Our target is a DUF3006 domain-containing protein from Alkalicoccobacillus, possibly just one domain of it: MKKAVLDRFEDHDLAVLLIGENEKEYNVSRSILPKEVKEGSHLFVKLENDIVHSVTLDEEATKATENRIHNKMDKLREMKKMKRRSK

Our starting binder is a nanobody of 116 residues: QVQLVESGGGLVQPRGSLRLSCAASGFTFSLAYMSWYRQAPGKEREMVSTISRNEDETNYSDSVKGRFTISRDNAKNTVYLHMNSLKPEDTAVYYCNALNVPPAPWGQGTQVTVSS

Folding the sequences together gives this model.
């Protein structure tokens, strides 16, 4: 099993996955993906002979990323309230 | 070594038919989704059709839907594109490739020319 991220959806029911530590791009059919995925979803990928065999959602990693983004947005809003204005 | 060899192209009249073949080697063909692309002069390569491992899912671009049919024969490691009702705008070099695999080098393609 390798970790991956759904980078983007493309035309013709394709999706681009970034697989492994090197973030190698793979084009896959959306039909191989779990139905609940979205751009930025974290995935587990089973490779067989460098072929994507199955894809499952990494629900814990996906939730953790969403929480990190939420926390960064909150911190940015707080920093904007304290920031000096310039023109 | 991944190899993809396209064949079956040629010159054809409007409303004519052709069958393209793509012989694949160097990977486990029966596990891969296969696709056809085409590239017309001066245009970017575009996807035409995709087919799942066992033919239970097929997809087509809007421009070819209803006219083209993708099929495969896993025993022969071959994917086909059956083209009917051909139009001059179908003129292009046709390429196959695999999905779900590391990016493979494109083959030479096969030229389809529909007379205007």
């Amino acid at each position: 099993m390798k970790k991956a991220v759904l980078d983007r959806f493309e035309d013709h029911d394709l999706a681009v996955l970034l697989i492994g530590e090197n973030e190698k791009e793979y084009n896959v059919s959306r039909s191989i993906l779990p139905k609940e995925v979205k751009e930025g979803s974290h995935l587990f990928v089973k490779l067989e002979n460098d072929i994507v065999h199955s894809v499952t959602l990494d629900e814990e990693a996906t939730k953790a990323t969403e929480n990190r983004i939420h926390n960064k947005m909150d911190k940015l809003r707080e920093m904007k309230k304290m920031k000096r204005r310039s023109k | 070594q991944v190899q993809l060899v396209e064949s079956g192209g040629g010159l054809v009249q409007p409303r004519g038919s052709l069958r393209l073949s793509c012989a694949a080697s160097g990977f486990t063909f029966s596990l891969a989704y296969m696709s056809w692309y085409r590239q017309a002069p001066g245009k970017e390569r575009e996807m035409v059709s995709t087919i799942s491992r066992n033919e239970d899912e097929t997809n087509y671009s809007d421009s070819v839907k209803g006219r083209f049919t993708i099929s495969r024969d896993n025993a022969k490691n071959t994917v086909y594109l059956h083209m009917n009702s051909l139009k001059p705008e179908d003129t292009a070099v046709y390429y196959c490739n695999a999905l779900n695999v590391p990016p493979a080098p494109w083959g030479q393609g096969t030229q389809v020319t529909v007379s205007s």

We number residues sequentially along each chain, without an antibody numbering scheme. The site on the target is mostly strands and the loops between them. One part runs from Arg8 to Val16 and is rich in acidic residues, another follows the strand from Lys24 to Ser29, and a third turns from Glu48 to Val52.

Every structure and outcome here is a model's prediction, plausible but untested by experiment. Each mutant is built on the best design so far, the incumbent, and compared with it. We begin with a nanobody that the model cannot place on the target with confidence.

## Mutant 1: position 57

We change Glu57 to Gln, in the binder's CDR2, and this mutant probably binds the target better. A well-defined complex appears, with Gln57 hydrogen bonding to the target's Ser31. Glutamine keeps the size of glutamate but drops the charge and can donate hydrogen bonds, which may suit a site with so many acidic residues. The mutant becomes the incumbent.

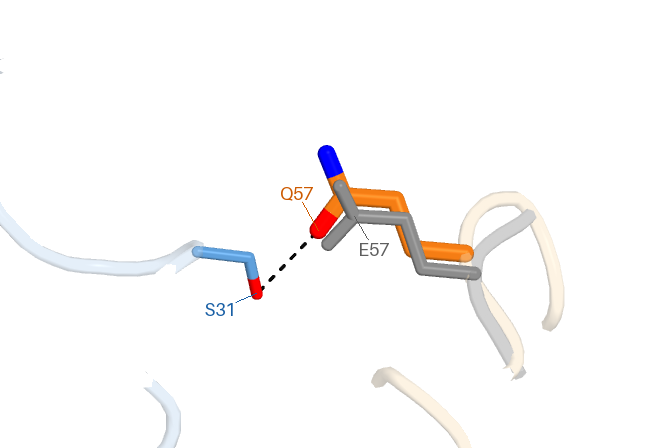
Glu57 to Gln beside the target's Ser31, with the old side chain in gray, the new one in orange and target residues in blue. Here and below, any dashes link polar atoms that lie close in one sampled model; the discussion ignores those that don't recur across predictions.

## Mutant 2: position 27

Now take Phe27 to Leu, in CDR1. According to the prediction, this makes the binder far worse at holding the target. Phe27 only grazes the target's Ile51, yet with leucine there is no dependable placement at all. So slight a contact does not explain the loss, and we keep Phe27.

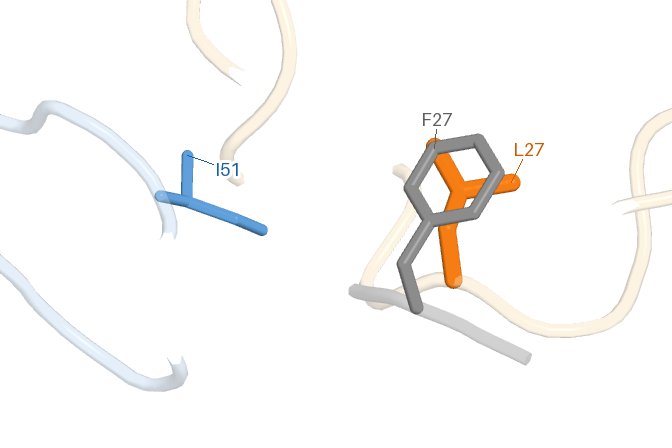
Phe27 to Leu, shown with the target's Ile51.

## Mutant 3: positions 53 and 102

Here we combine Arg53 to Asn in CDR2 with Pro102 to Asn in CDR3. Predicted binding falls far behind the incumbent's, and the model no longer settles on a complex. In the incumbent, Arg53 hydrogen bonds to the backbone of the target's Val52 and His53, while Pro102 rests against its Lys24, Tyr26 and Asp50. Asparagine has less reach than arginine and lacks proline's rigid, nonpolar ring. Either loss could matter, and we take neither substitution forward.

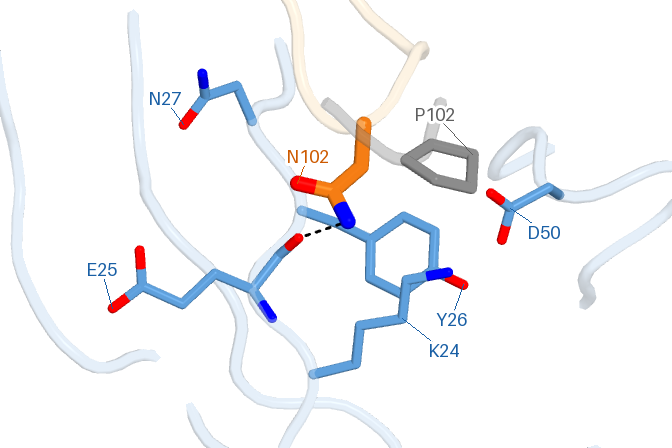
Pro102 to Asn, with the target's Lys24 through Asn27 and Asp50.

## Mutant 4: positions 28 and 102

Next come Thr28 to Asn in CDR1 and Pro102 to Trp in CDR3. Together they are predicted to reduce affinity sharply, leaving the binder's position uncertain. Thr28 has been hydrogen bonding to the target's Asn49, and a differently shaped polar group may miss that partner. Tryptophan may also be too large for the spot by the target's Tyr26 where proline sits. We cannot separate these effects, and the incumbent stays.

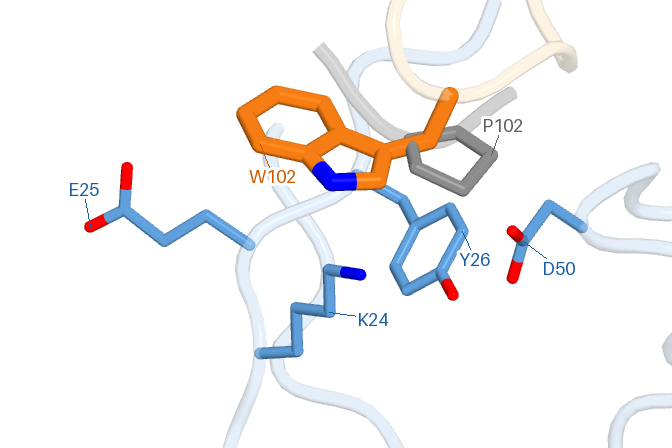
Pro102 to Trp, with the target's Lys24, Glu25, Tyr26 and Asp50.

## Mutant 5: positions 100 and 101

Adding Asn100 to Arg and Val101 to Leu, both in CDR3, should make binding much weaker. The incumbent's Asn100 forms main-chain hydrogen bonds with the target's Asn27 and Val52 and lies against its Val28 and Val52, while Val101 leans on its Ile51. The mutant has no reliable binding mode. Main-chain bonds need a close approach, which larger side chains might obstruct, so we leave this pair behind.

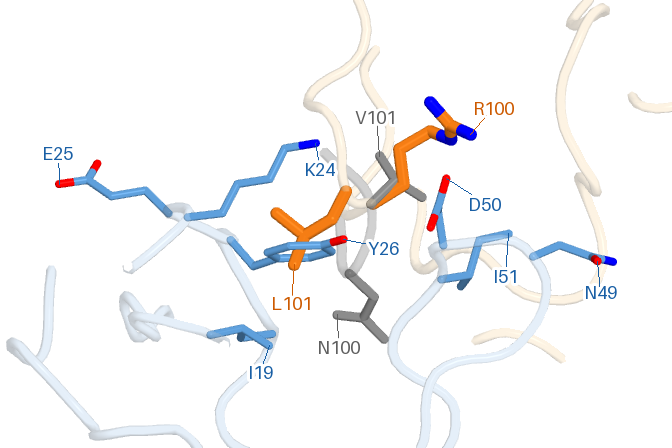
Asn100 to Arg and Val101 to Leu, laid onto the earlier design's pose, near the target's Lys24 through Tyr26 and Asn49 through Ile51.

## Mutant 6: positions 101 and 103

Still in CDR3, we try Val101 to Ala with Pro103 to Lys, and the predicted outlook for binding is positive. Position 101 gives up its contact with the target's Ile51 and gains a main-chain hydrogen bond with its Asn27. Pro103 merely brushed the target's Glu25, but Lys103 bonds to it backbone to backbone and lies along Val16, Glu25, Tyr26 and Asn27. The lysine also forms a salt bridge with the target's Glu10, although it comes close to the like charge of Arg8.

The whole binder shifts. Its Asn100 gains a hydrogen bond to the backbone of the target's Ser29, while Thr28 loses its bond to Asn49, and Leu31 and Tyr33 come away from the target's Glu48 and Ser29, respectively.

Proline has no backbone NH to donate, so replacing it may help the loop pair with the target's strand. Both substitutions enter the incumbent, and they share the credit.

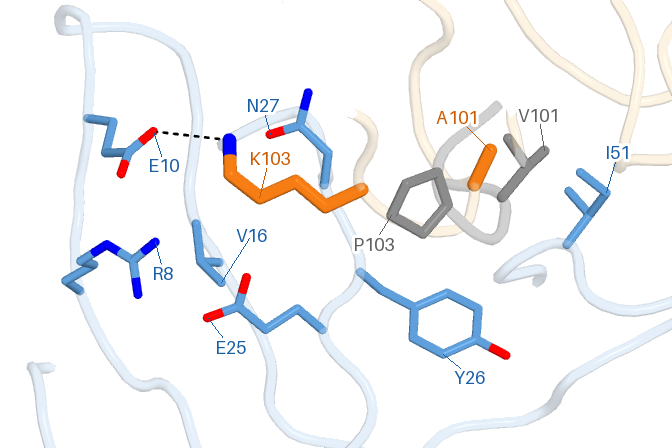
Val101 to Ala and Pro103 to Lys, with the target's Arg8, Glu10, Val16, Glu25 through Asn27, and Ile51.

## Mutant 7: position 31

With Leu31 to Ile, in CDR1, the mutant probably binds the target less well. Leucine touches the target's Asn49 and Ile51, and isoleucine keeps only Ile51. Elsewhere, the binder's Asn100 gains contact with the target's Ile32, but Lys103 loses Tyr26. Isoleucine branches nearer the backbone, so its shape may cover this turn less well. Leu31 stays.

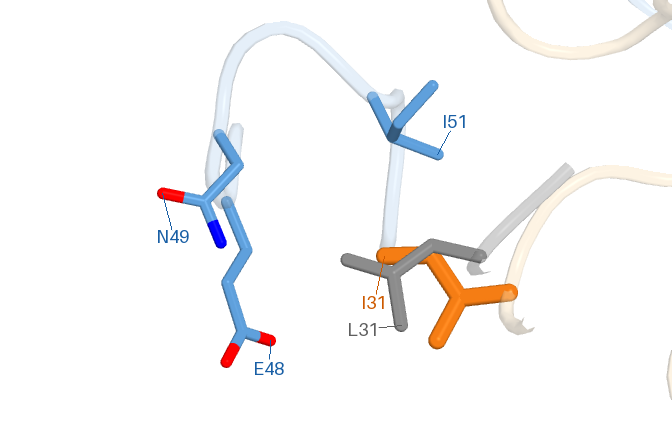
Leu31 to Ile, beside the target's Glu48, Asn49 and Ile51.

## Mutant 8: positions 55 and 101

We pair Glu55 to Gly in CDR2 with Ala101 to Leu in CDR3. The prediction says this makes the binder much worse at holding the target. Position 55 has no lasting target contact either way. Leu101 reaches the target's Ile51, in place of alanine's main-chain bond with Asn27.

The binder's Leu31, Tyr33 and Met47 pick up contacts with the target's Glu48, Ser29 and His12, respectively. But Asn100 loses its bond to Ser29, and Lys103 loses both Val16 and its main-chain bond with Glu25. Extra packing seems a poor trade for these hydrogen bonds, though glycine's flexibility could also contribute. We keep the incumbent.

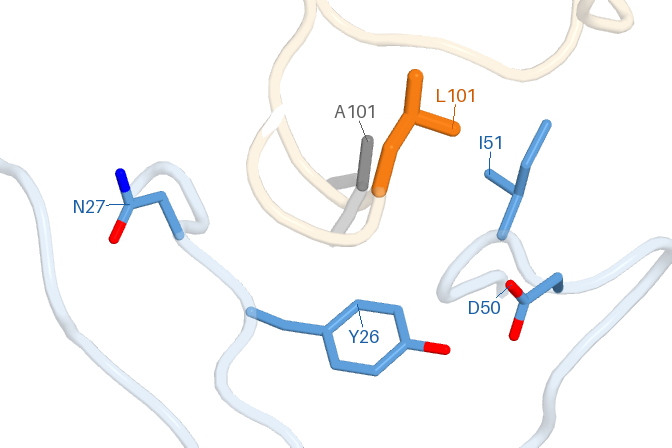
Ala101 to Leu, with the target's Tyr26, Asn27, Asp50 and Ile51.

## Mutant 9: positions 31 and 102

This mutant carries Leu31 to Val and Pro102 to Asn. Its computed binding trails the incumbent's by a wide margin, and no trustworthy complex emerges. Valine is shorter than the leucine that spans the target's Asn49 and Ile51, and it branches early, as isoleucine does. Asparagine removes the ring that sits against the target's Lys24, Tyr26 and Asp50. Both could cost packing, and neither is kept.

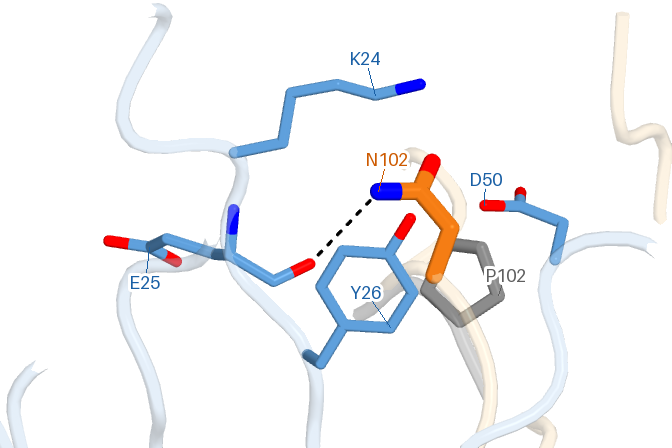
Pro102 to Asn, near the target's Lys24 through Tyr26 and Asp50.

## Mutant 10: positions 98 and 102

Ala98 to Asn with Pro102 to Asn, both in CDR3, is predicted to be a strongly affinity-reducing change. Again the model cannot place the binder securely. Ala98 has only a glancing contact with the target's Asn27, but a larger polar side chain might disturb the loop, just as Pro102's packing by the target's Tyr26 is given up. The pair leaves the blame unassigned, and the incumbent holds.

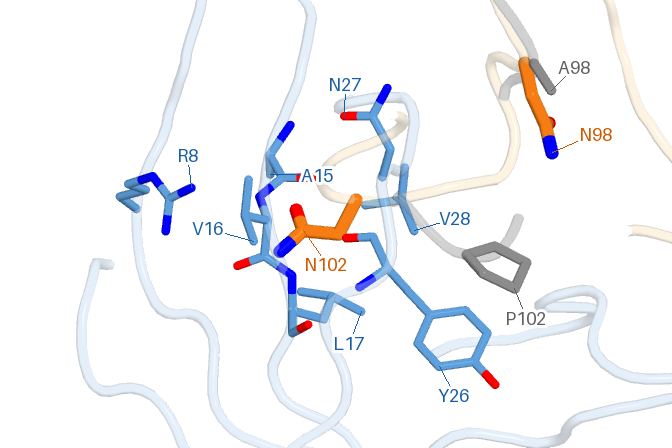
Ala98 to Asn and Pro102 to Asn, laid onto the earlier design's pose, with the target's Arg8, Ala15 through Leu17, and Tyr26 through Val28.

## Mutant 11: position 27

Putting Phe27 to Ile into the binder should leave binding about the same. The faint contact with the target's Ile51 disappears at no apparent cost. Remember that leucine here, in an earlier incumbent, was predicted to be far worse. The contacts do not explain the difference, so we cannot claim that this position needs an aromatic ring. Phe27 remains.

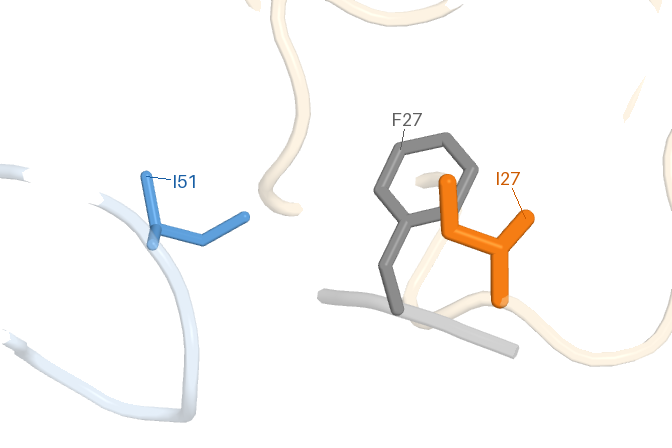
Phe27 to Ile, shown with the target's Ile51.

## Mutant 12: position 97

For Asn97 to Lys, at the base of CDR3, the predicted binding outlook is strongly positive. Asparagine only skims the target's Leu14 and Asn27, whereas lysine both lies against Asn27 and hydrogen bonds to it. The longer side chain seems to close a gap. Its positive charge may also suit this acidic region, although it makes no salt bridge. Lys97 joins the incumbent.

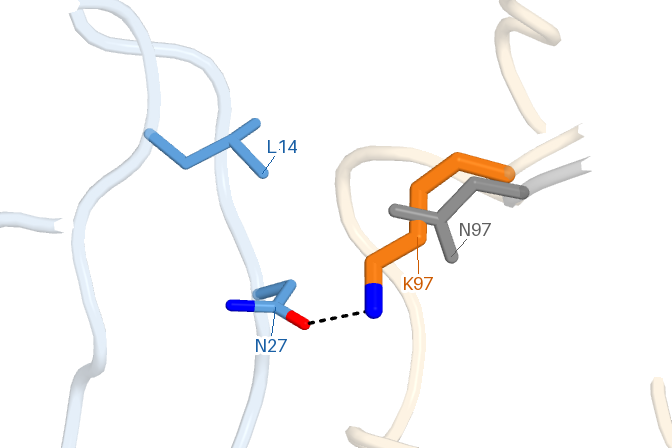
Asn97 to Lys, with the target's Leu14 and Asn27.

## Mutant 13: position 98

Next door, we change Ala98 to Ser, and this mutant probably binds far worse. Alanine hardly meets the target's Asn27, yet adding a hydroxyl leaves the model unsure where the binder sits. Target contacts offer little explanation. Perhaps the loop's shape depends on a small nonpolar residue here, which would also fit the mutant carrying Asn98. We keep alanine.

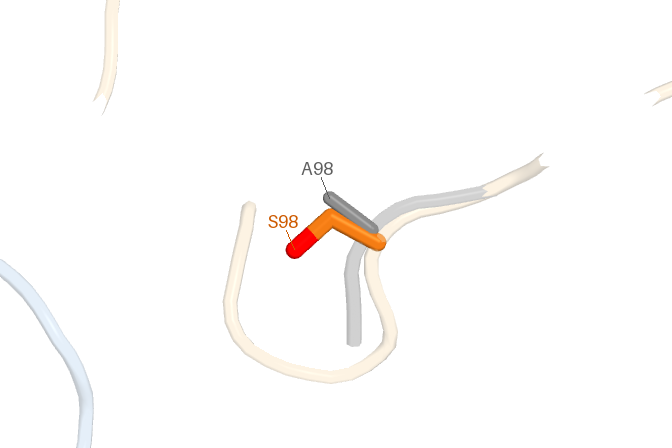
Ala98 to Ser, laid onto the earlier design's pose, with no target residue close enough to be drawn.

## Mutant 14: position 53

According to the prediction, Arg53 to Lys makes the binder no better or worse at holding the target. By now this CDR2 arginine only just reaches the target's Glu48, and lysine makes no persistent contact. A salt bridge appears between the binder's Arg45 and the target's Asp11, without a clear gain. The position seems peripheral in this complex, and Arg53 stays.

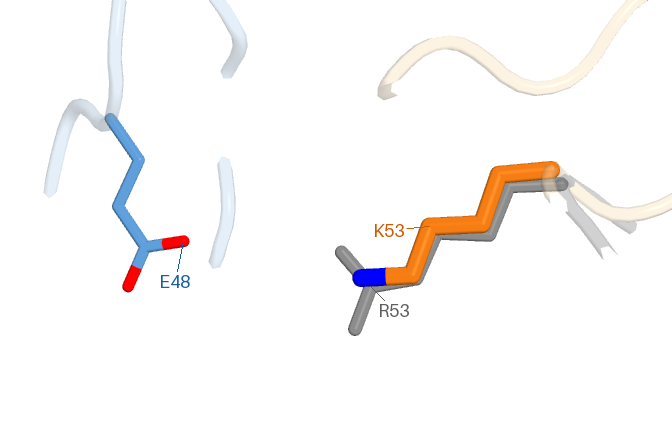
Arg53 to Lys, shown with the target's Glu48.

## Mutant 15: position 100

With Asn100 to Trp, modelled binding falls well short of the incumbent's, and the complex loses its definition. This CDR3 asparagine makes main-chain bonds with the target's Asn27 and Val52, hydrogen bonds to the backbone of Ser29, and nestles against Val52. A bulky indole probably cannot fit while preserving that network. Crowding would also fit the earlier mutant carrying Arg100. We retain asparagine.

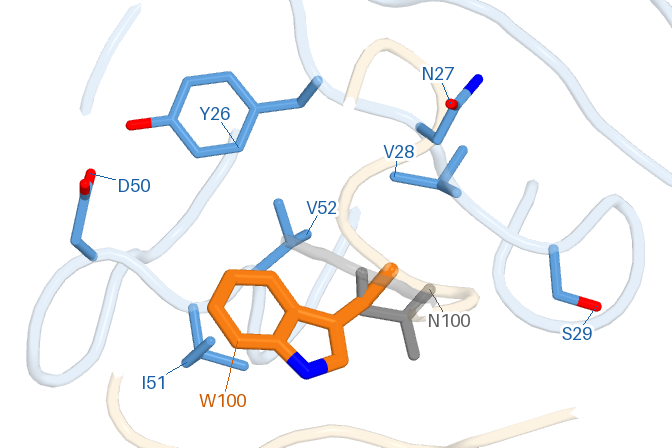
Asn100 to Trp, laid onto the earlier design's pose, with the target's Tyr26 through Ser29 and Asp50 through Val52.

## Mutant 16: position 102

Now we make Pro102 to Asn on its own, and it is predicted to lower affinity greatly. Proline rests on the target's Lys24 and Tyr26. Asparagine keeps Tyr26 and adds a hydrogen bond to the backbone of Glu25, but loses Lys24. Farther away, the binder's Thr28 loses its bond and packing with the target's Asn49, and its Glu44 loses a bond to the target's His12.

So a new hydrogen bond need not mean a better design. Proline's rigidity may position the loop, and through it the rest of the binder, which would fit the poor showing of every mutant that replaces it. Pro102 stays.

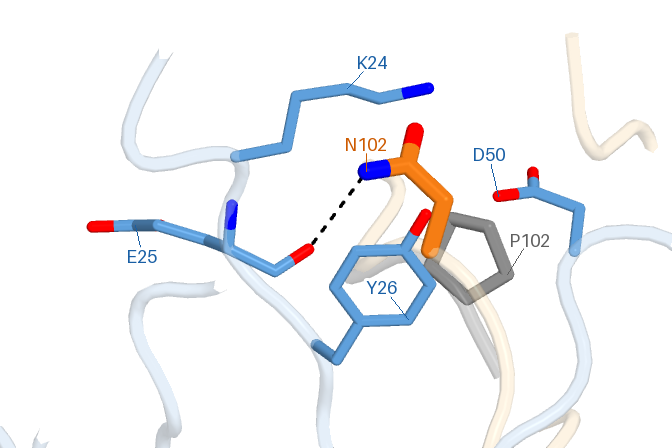
Pro102 to Asn, with the target's Lys24, Glu25, Tyr26 and Asp50.

## Mutant 17: position 103

Introducing Lys103 to Pro, which restores the starting residue, should make binding much weaker. In the incumbent, lysine lies along the target's Val16 and Glu25 through Asn27 and makes a main-chain bond with Glu25. With proline, which has neither that reach nor a backbone NH, no convincing complex forms.

This mutant isolates position 103 and supports lysine's importance in the present design. The Glu10 salt bridge is already absent from the incumbent, and the target's Arg8 is still close, so packing and backbone pairing look like the better explanation. We keep Lys103.

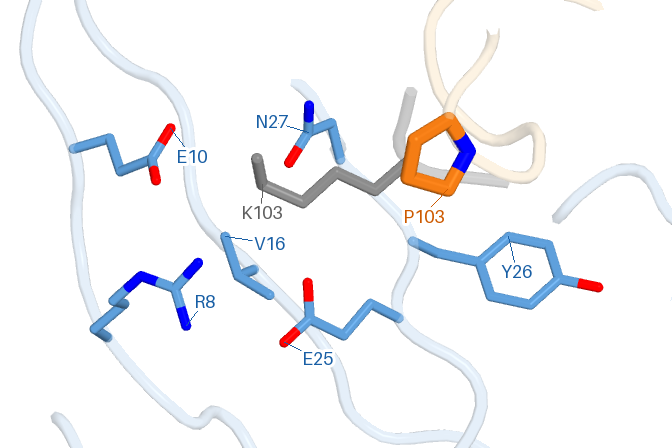
Lys103 to Pro, with the target's Arg8, Glu10, Val16 and Glu25 through Asn27.

## What this target wants

The best design overall carries Glu57 to Gln, Asn97 to Lys, Val101 to Ala and Pro103 to Lys. It has a confidently modelled interface and is predicted to bind far better than the start.

Here is its sequence: QVQLVESGGGLVQPRGSLRLSCAASGFTFSLAYMSWYRQAPGKEREMVSTISRNEDQTNYSDSVKGRFTISRDNAKNTVYLHMNSLKPEDTAVYYCKALNAPKAPWGQGTQVTVSS

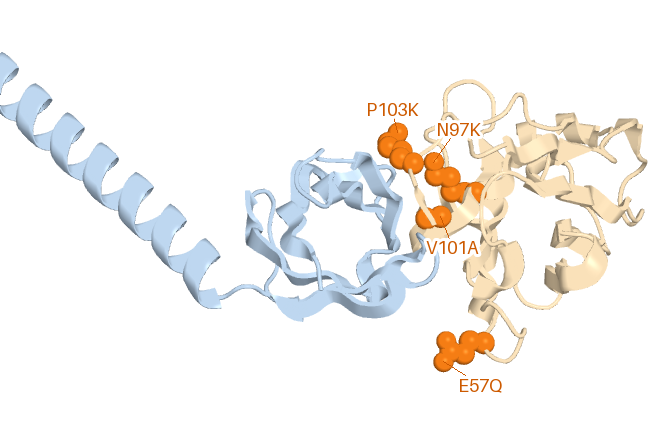
The whole final complex, with the target in pale blue, the binder in pale orange and the side chains that differ from the start as orange spheres.

Above all, the predictions favor a CDR3 that pairs its backbone with the target's strands. That means a compact, polar Asn100 bonding to the target's Asn27, Ser29 and Val52, and a small Ala101 bonding to Asn27, though alanine is never tested alone. They favor a rigid Pro102 against the target's Lys24 and Tyr26, and long side chains on either flank: Lys97 reaching Asn27, and Lys103 lying along the strand with its backbone bonded to Glu25.

Around that core, they favor leucine at binder position 31, covering the target's Glu48, Asn49 and Ile51, with Thr28 bonding to the backbone of Asn49. In the framework, Tyr37 meets the target's Asp13 and Leu14, and Glu44 bonds to His12, though neither is varied. Neutral Gln57 is preferred to glutamate, even though its bond to the target's Ser31 does not persist.

The predictions argue against bulk at position 100 and probably 101, polar residues at 98, early branching at 31, replacing Pro102, and proline at 103. Added contacts are best avoided when they cost CDR3 its close, backbone-to-backbone fit with the target.